Reading a nanobody interface one mutation at a time

How does a binder hold a surface that is greasy in one place and polar in the next? That is the problem here. The target is a LytTR family DNA-binding domain-containing protein from Bacilli, and the sequence below may be only one domain of it. The site combines strands and loops. Aliphatic and aromatic side chains offer places to bury hydrophobic groups, but lysine, asparagine and acidic residues sit close by, and exposed strand backbone wants hydrogen-bonding partners. A binder has to satisfy all of these at once.

Target sequence: MQDEIINNLKYCYDSIIKQKKYAKSLFKFSVNSTTYFIDINDILFIESSHIPHLLTLATVDSKYNFYGKISDIDKDYENLYKISRSCLVNPQNIKKIEFNKREIYLKENFVKKFSLSKSKFLKAYQP

Starting nanobody sequence: EVQLVESGGGLVRAGGSLRLSCAASLRLSSSSDYVVGWFRQDPGKEREFVAAIYWEGGGPSYPDSVKGRFTISKDNARNAVYLQMNNLKPEDTAVYYCAVFFLVLVSRDQADYWGQGTQVTVSS

Co-folded model of the target and the binder:
């Protein structure tokens, strides 16, 4: 009876942890009345467009434009890293970093410039 | 598939006014979510945002450098967007472009649409 209670609590805890990890794997944005959900593992970068508050999100095979602010996304999503005032990347999709040029190379041959203030974190980054 | 034609550029003295027009080959007044914008570019520099208007429901947006002097508007019947430029300054001299940006999923082959540009020159 006591062992059954402990096993049931462990199962509930494990289920809660899995749900929290899955929920953190989705990026959410809305356009008008439609809400979109994108697997963060597929996200390469989110950056400012030519138009204020209009963002471009790139995945391995698709692009999306939607309204938002880089600072709001940085606050809400721990698994997207802000490399400059205008750009967030998913660190899991970094292929290499060239510190002399302050360039991050992502999958699909994208290259993004990072601000000098981010060098310390990027030098410590371990995939 | 969308062709954009700018007109209304020219030479004007500082303090003067010009009205730019952008006509689209496709009807922009229905169905798709998009933004229409005006941009300008000096030789050797990157394009600068000037004004944007959402085709459905959104209000106009301007940078501080032109706010209060430039006004973007749309005419659904003519399928056109206008940029009224008042109190022009020599620093407003540039090639002006209109552009259409579609929202949500944008394929790599269907990117933004840009016109060929119209020259605006403001003499001191």
């Amino acid at each position: 009876m006591q062992d059954e209670i402990i096993n049931n609590l462990k199962y509930c805890y494990d289920s809660i942890i899995k749900q929290k990890k899955y929920a953190k794997s989705l990026f959410k944005f809305s356009v008008n009345s439609t809400t979109y959900f994108i697997d963060i593992n597929d996200i390469l970068f989110i950056e400012s467009s030519h138009i204020p508050h209009l963002l471009t999100l790139a995945t391995v095979d698709s692009k999306y434009n939607f309204y938002g602010k880089i600072s709001d996304i940085d606050k809400d999503y721990e698994n997207l890293y802000k490399i400059s005032r205008s750009c967030l990347v998913n660190p899991q999709n970094i292929k290499k970093i060239e510190f002399n040029k302050r360039e991050i190379y992502l999958k699909e041959n994208f290259v993004k410039k990072f601000s000098l203030s981010k060098s310390k974190f990027l030098k410590a980054y371990q995939p | 598939e969308v062709q954009l034609v700018e007109s209304g550029g020219g030479l004007v003295r500082a303090g003067g006014s010009l009205r730019l027009s952008c006509a689209a080959s496709l009807r922009l007044s229905s169905s798709s979510d998009y933004v229409v914008g005006w941009f300008r570019q000096d030789p050797g520099k990157e394009r600068e945002f000037v004004a944007a208007i959402y085709w459905e429901g959104g209000g106009p947006s301007y940078p501080d450098s032109v706010k209060g002097r430039f006004t973007i508007s749309k005419d659904n019947a003519r399928n056109a967007v206008y940029l009224q430029m008042n109190n022009l300054k020599p620093e407003d001299t540039a090639v002006y472009y209109c552009a259409v940006f579609f929202l949500v999923l944008v394929s790599r082959d269907q990117a933004d649409y840009w016109g060929q540009g119209t020259q605006v020159t403001v003499s001191s």

Every structure and every outcome here is computed by a prediction model; none has been tested at the bench.

In the starting model, the nanobody's third CDR loop (CDR3) lies along the target strand from Lys63 to Tyr67. Binder Leu103 packs against target Val31, Leu54, Asn65 and Tyr67, while the backbones of binder Val104 and Val106 hydrogen-bond with those of target Asn65 and Lys63. Nearby, binder Phe39, Phe49, Ala52 and Phe101 gather around the target loop containing Ile51. Each mutant below is compared with the running best, which at this point is the starting design.

What happens if a greasy CDR3 residue becomes a polar aromatic one? The mutation is L105H, and Leu105 packs on target Tyr64. The modelled interface holds level, so the running best stays as it is. His105 moves to target Lys63, pairing with it through backbone and packing against it. Binder Val106 gives up its own backbone bond to Lys63, and Phe39 loses Ile51, while Leu103 gains a backbone bond to Asn65. Gains and losses seem to offset each other.

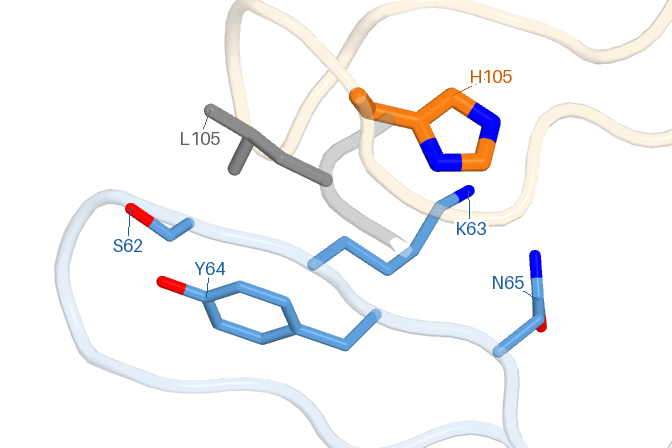
L105H beside target residues Ser62, Lys63, Tyr64 and Asn65, with the old side chain in gray, the new one in orange and the target in blue. Throughout, dashed lines are the polar contacts of just the one model drawn; the description keeps to bonds found in a majority of the models.

Can a shorter side chain do the work of Leu103? L103V tests a residue that packs on target Val31, Leu54, Asn65 and Tyr67. The modelled interface deteriorates, and leucine is kept. The model gives no dependable placement for Val103, so there are no new contacts to read. Valine is smaller than leucine and also branches right beside the backbone; either difference could plausibly matter.

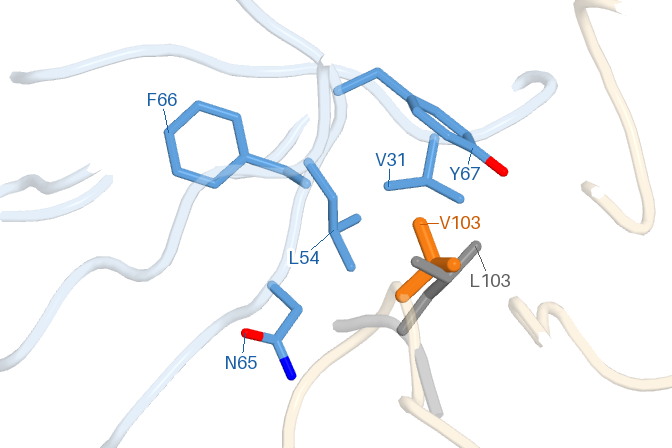
L103V beside target residues Val31, Leu54, Asn65, Phe66 and Tyr67.

Would a long, charged side chain suit the neighbouring position? V104K replaces a valine that packs on target Val31 and Tyr36 and shares a backbone hydrogen bond with Asn65. With lysine there, the modelled interface deteriorates and the running best is unchanged. Lys104 has no trustworthy position in the model. A likely reason is that a positive charge is poorly matched to the hydrophobic surface of Val31 and Tyr36.

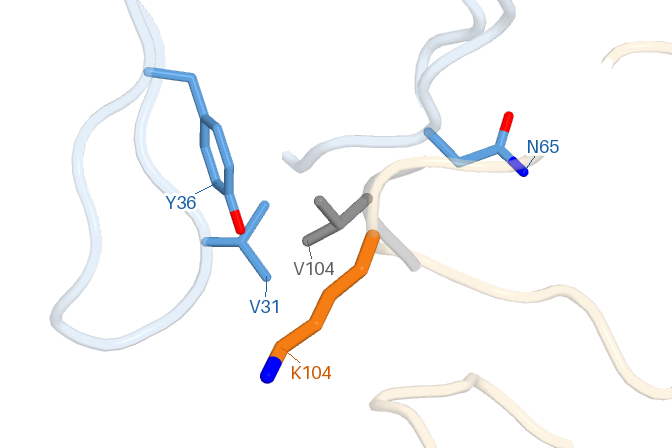
V104K beside target residues Val31, Tyr36 and Asn65.

Is leucine's exact shape needed at 103, or will another flexible hydrophobic residue serve? L103M starts from the same contacts with target Val31, Leu54, Asn65 and Tyr67. The modelled interface is essentially unchanged, and the running best stays. Met103 touches all four residues and adds a backbone bond with Asn65, while binder Gln110 gains a backbone bond to Lys63. Methionine, similar in length and also unbranched beside the backbone, appears to be a fair substitute.

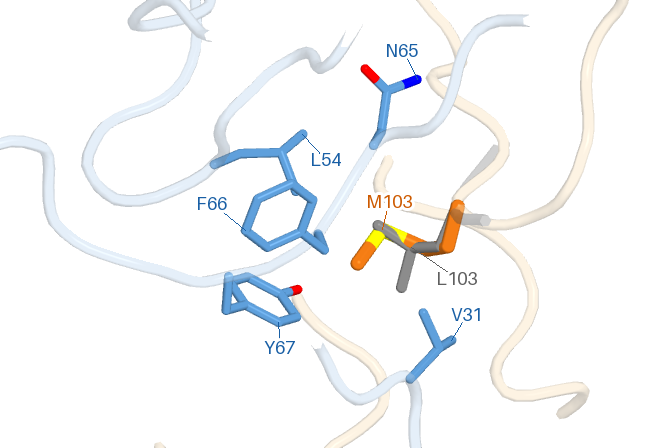
L103M beside target residues Val31, Leu54, Asn65, Phe66 and Tyr67.

What if the size of leucine is kept but the branch moves? L103I does this at the same spot, against the same four target residues. The modelled interface deteriorates, so Leu103 remains. Ile103 cannot be placed with confidence. Since isoleucine has as many carbons as leucine, lost bulk cannot be the whole story; branching next to the backbone, which valine shares, is the better inference.

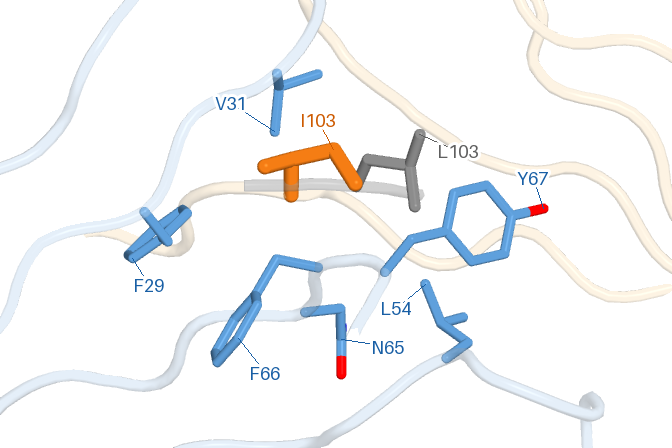
L103I beside target residues Phe29, Val31, Leu54, Asn65, Phe66 and Tyr67.

Can the aromatic ring move from one CDR3 position to another? F101Q/L103F takes it from 101, where Phe101 packs on target His50 and Ile51, and puts one at 103 in place of leucine and its four contacts. The modelled interface deteriorates, and neither mutation is carried forward. Neither new side chain settles into a reliable position. Glutamine is a polar replacement near Ile51 and phenylalanine a bulkier one at 103, but the pair cannot show which does the harm.

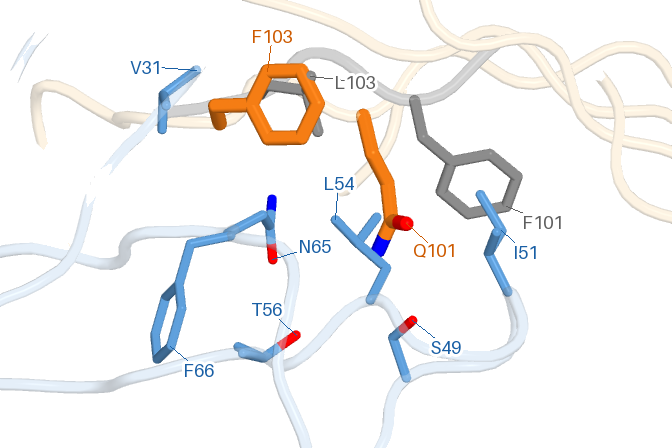
F101Q/L103F beside target residues Val31, Ser49, Ile51, Leu54, Thr56, Asn65 and Phe66.

Does it matter if a valine is swapped for a polar residue of nearly the same shape? V106T tests this where Val106 pairs, backbone to backbone, with target Lys63. The modelled interface deteriorates and valine stays. The model offers no firm position for Thr106. As the shapes are so alike, the added hydroxyl group is the likeliest culprit, which suggests that this position prefers a hydrophobic side chain.

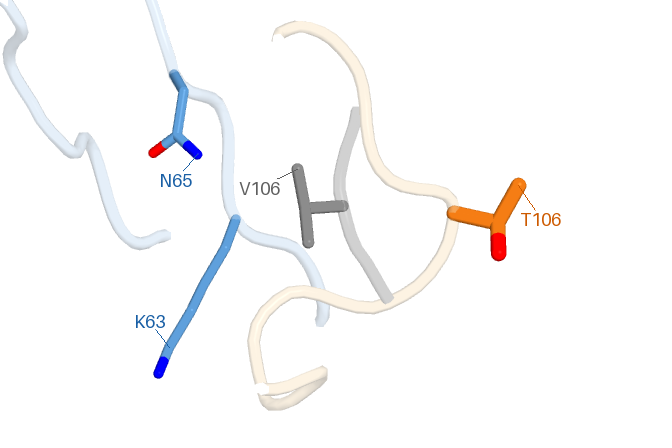
V106T, laid onto the earlier design's pose, beside target residues Lys63 and Asn65.

What if the side chain at 104 is removed altogether? V104G takes away the valine that packs on target Val31 and Tyr36, leaving only backbone to bond with Asn65. The modelled interface improves by a wide margin, and this mutant becomes the running best. Gly104 keeps the backbone bond and loses the packing. The contact list alone does not explain so large a gain; perhaps a side chain here crowds the approach to Val31 and Tyr36.

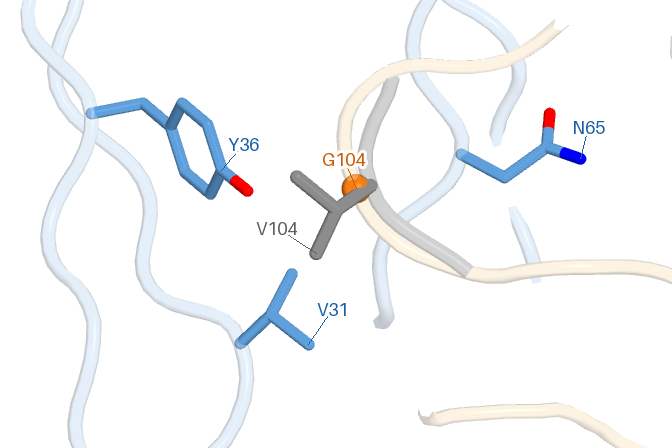
V104G beside target residues Val31, Tyr36 and Asn65.

Could a small acidic residue now take the glycine's place? G104D adds a negative charge where Gly104 has only its backbone bond with target Asn65. The modelled interface deteriorates severely, and glycine is retained. Asp104 has no dependable placement. Like the lysine tried earlier, it puts a charge near Val31 and Tyr36, which probably suits that surface badly.

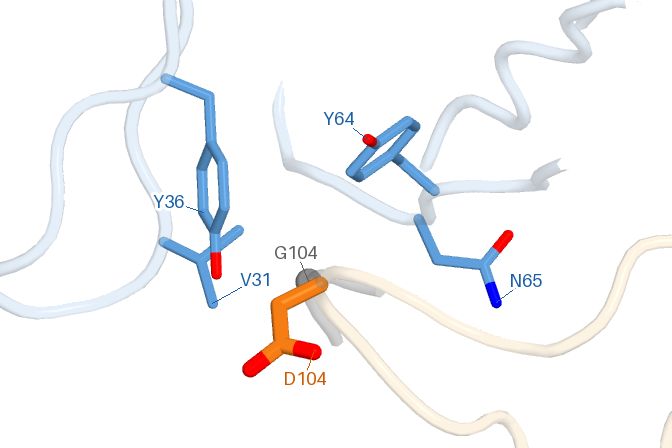
G104D beside target residues Val31, Tyr36, Tyr64 and Asn65.

Can two positions take larger hydrophobic groups together? Y54W/V106L enlarges Tyr54, which packs on target Tyr67, and Val106, which packs on Lys63 and Asn65 and pairs with the Lys63 backbone. The modelled interface improves, and both mutations join the running best. Trp54 now reaches target His53 and Leu54 as well as Tyr67, while Leu106 keeps the contacts valine had. Binder Val35 and Leu103 let go of Tyr67. Tryptophan's broader aromatic surface may help, but the two mutations were not separated.

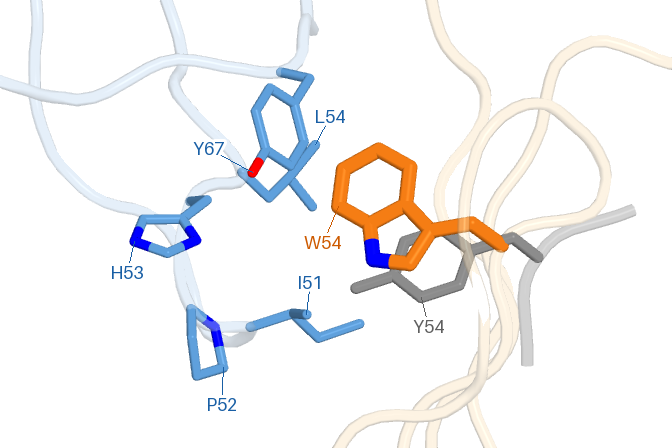
Y54W beside target residues Ile51, Pro52, His53, Leu54 and Tyr67.

Is a single methyl group at 104 acceptable, with a smaller residue at 101 too? F101T/G104A changes Phe101, which now packs on target His50, Ile51 and Leu54, and Gly104, which bonds to Asn65 through backbone. The modelled interface deteriorates severely, and the running best stands. Thr101 touches Leu54 and Asn65 but no longer His50 or Ile51. Ala104 keeps the backbone bond and packs on Val31 and Tyr36. Loss of the aromatic ring and return of a side chain at 104 are both plausible causes, and they cannot be told apart.

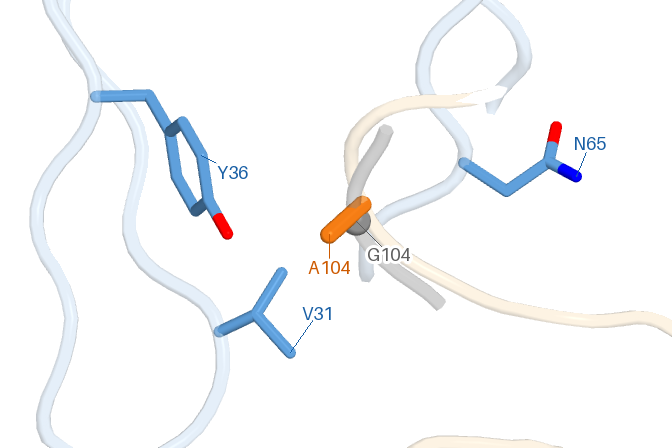
G104A beside target residues Val31, Tyr36 and Asn65.

Do more aromatic rings help further along CDR3? L106Y/S107W replaces Leu106, which packs on target Lys63 and Asn65 and pairs with the Lys63 backbone, and Ser107, which only grazes Lys63. The modelled interface deteriorates, so neither is adopted. Tyr106 keeps the old contacts and adds Tyr64, but Trp107 finds no lasting partner. Binder Arg108 also loses its packing on Asp61 and its salt bridge with Glu108. A bulky, exposed tryptophan may disturb its neighbours, though this remains a guess.

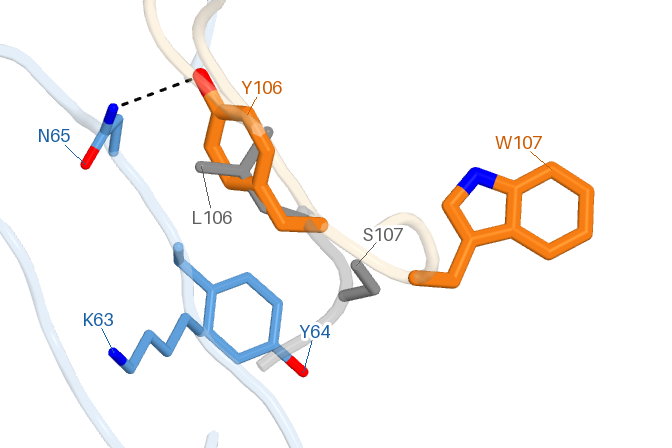
L106Y/S107W beside target residues Lys63, Tyr64 and Asn65.

How much depends on that arginine? R108K keeps the positive charge but changes the group that carries it. Arg108 hydrogen-bonds through its side chain to the backbone of target Val60, packs on Val60 and Asp61, and forms a salt bridge with Glu108. Even so, the modelled interface stays level, and arginine is kept. Lys108 merely brushes Asp61. The arginine's contacts therefore seem to add little to the prediction, so their partial loss in the previous mutant is unlikely to explain its decline by itself.

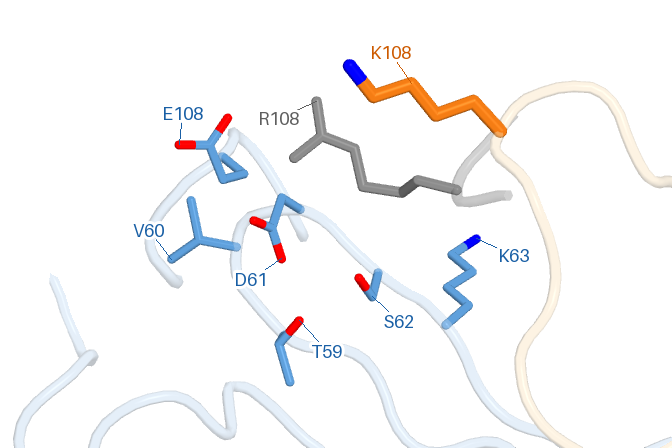
R108K beside target residues Thr59, Val60, Asp61, Ser62, Lys63 and Glu108.

What do mutations do where the binder has no steady contact to begin with? G59K/A111F changes two such positions, one in CDR2 and one in CDR3. The modelled interface shows no real change, and the running best is kept. Lys59 just reaches target Tyr67, and Phe111 still has no settled contact. With so little altered at the target surface, a neutral result is unsurprising.

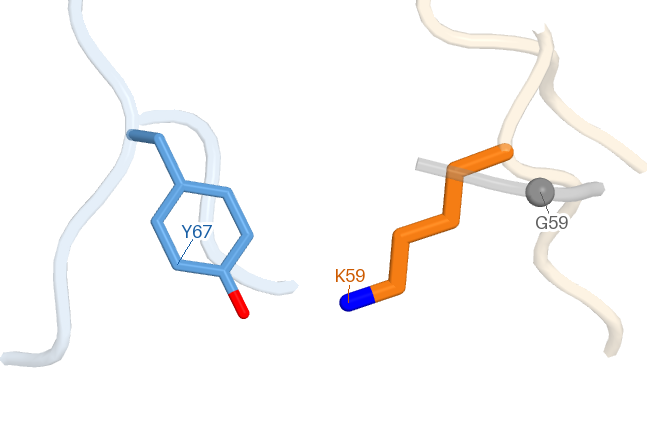
G59K beside target residue Tyr67.

Can the small hydrophobic residue in CDR1 grow into a large aromatic one? V35Y replaces Val35, which packs on target Ile51 and Leu54. The modelled interface deteriorates severely, and valine stays. Tyr35 still packs on both residues, yet binder Trp54 loses Leu54. Tyrosine is much bulkier than valine, so it may be crowding its neighbours at this spot.

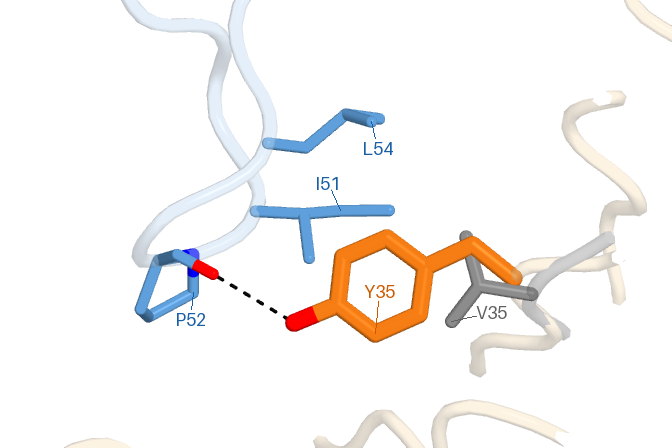
V35Y beside target residues Ile51, Pro52 and Leu54.

Would it pay to restore tyrosine at 54 while reshaping 105? W54Y/L105I gives up the tryptophan that packs on target His53, Leu54 and Tyr67, and swaps the leucine that packs on Tyr64. The modelled interface deteriorates, and the running best is unchanged. Tyr54 packs on Tyr67 and its side chain hydrogen-bonds to the Pro52 backbone. Ile105 touches Tyr36, Ser62 and Tyr64, and binder Leu103 regains Tyr67. These contacts do not account for the decline, and the mutations remain entangled.

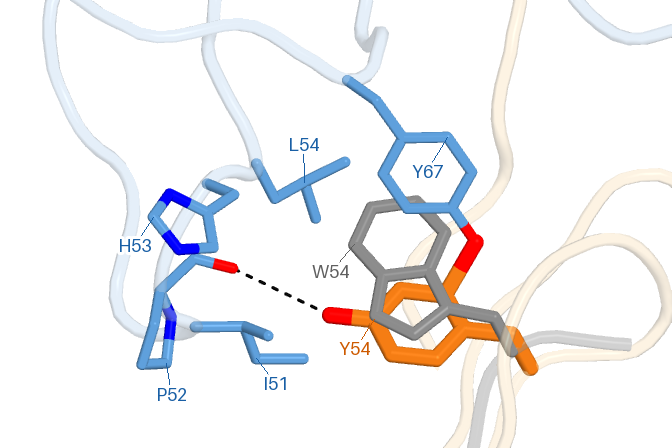
W54Y beside target residues Ile51, Pro52, His53, Leu54 and Tyr67.

Can a smaller, more polar ring replace the tryptophan if CDR1 gains an aromatic residue? D33Y/W54H changes Asp33, which packs on target Val31 and hydrogen-bonds to Asn32, and Trp54 with its contacts to His53, Leu54 and Tyr67. The modelled interface neither gains nor loses appreciably, so the running best is retained. Tyr33 keeps both earlier contacts and packs on Asn32 too. His54 packs on and hydrogen-bonds to Tyr67, while binder Leu103 trades Val31 for Leu54 and Tyr67. New contacts may be compensating for lost ones.

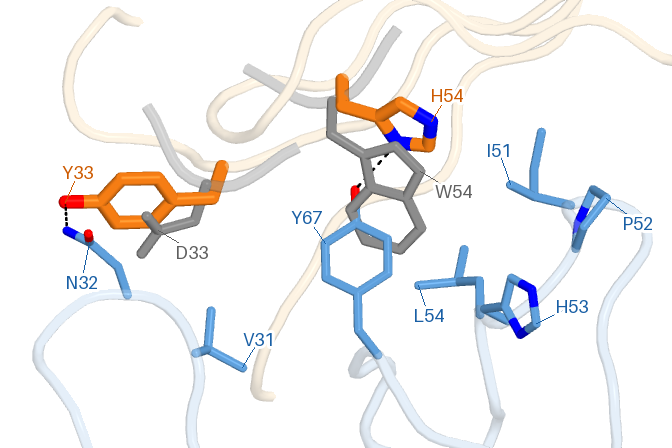
D33Y/W54H beside target residues Val31, Asn32, Ile51, Pro52, His53, Leu54 and Tyr67.

The overall best is the starting design carrying V104G/Y54W/V106L. Its modelled interface is far better than the one it began with, and the model is confident in it.

Final nanobody sequence: EVQLVESGGGLVRAGGSLRLSCAASLRLSSSSDYVVGWFRQDPGKEREFVAAIWWEGGGPSYPDSVKGRFTISKDNARNAVYLQMNNLKPEDTAVYYCAVFFLGLLSRDQADYWGQGTQVTVSS

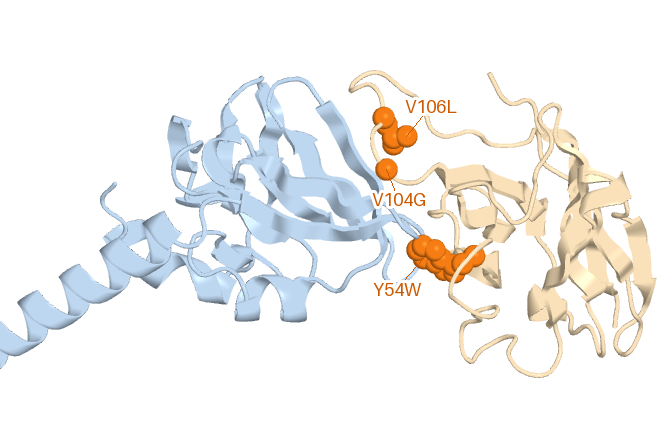
The whole final complex, with the target in pale blue, the binder in pale orange and the side chains that differ from the start as orange spheres.

What, then, does this target want from a binder? The predictions favor a CDR3 that runs along the strand from Lys63 to Asn65 and keeps its backbone bonds there. At 104, they favor glycine: valine was much poorer, lysine and aspartate also failed, and alanine did badly alongside F101T. Avoid charge there, and treat any side chain with suspicion.

At 103, choose a flexible hydrophobic residue, leucine or methionine, rather than valine or isoleucine, which branch beside the backbone. Phenylalanine failed too, but only together with F101Q. At 106, stay hydrophobic: valine outdid threonine, and leucine belongs to the best design, though its own share of the gain is unknown.

Around target Ile51, keep Phe101 and a compact Val35. Both replacements for Phe101 came in losing pairs, so the case for it is suggestive, whereas the warning against tyrosine at 35 comes from a mutation tested alone. At 54, a broad aromatic residue facing Tyr67 looks useful, but histidine held level alongside D33Y, so tryptophan is not proven essential.

Finally, a contact is not automatically a contribution. Arg108 can become lysine, and Leu105 could become histidine in the starting design, with little predicted cost. Positions without steady contact, such as 59 and 111, offer little to gain from the changes tried. Fit along the strand and around the Ile51 loop deserves attention first.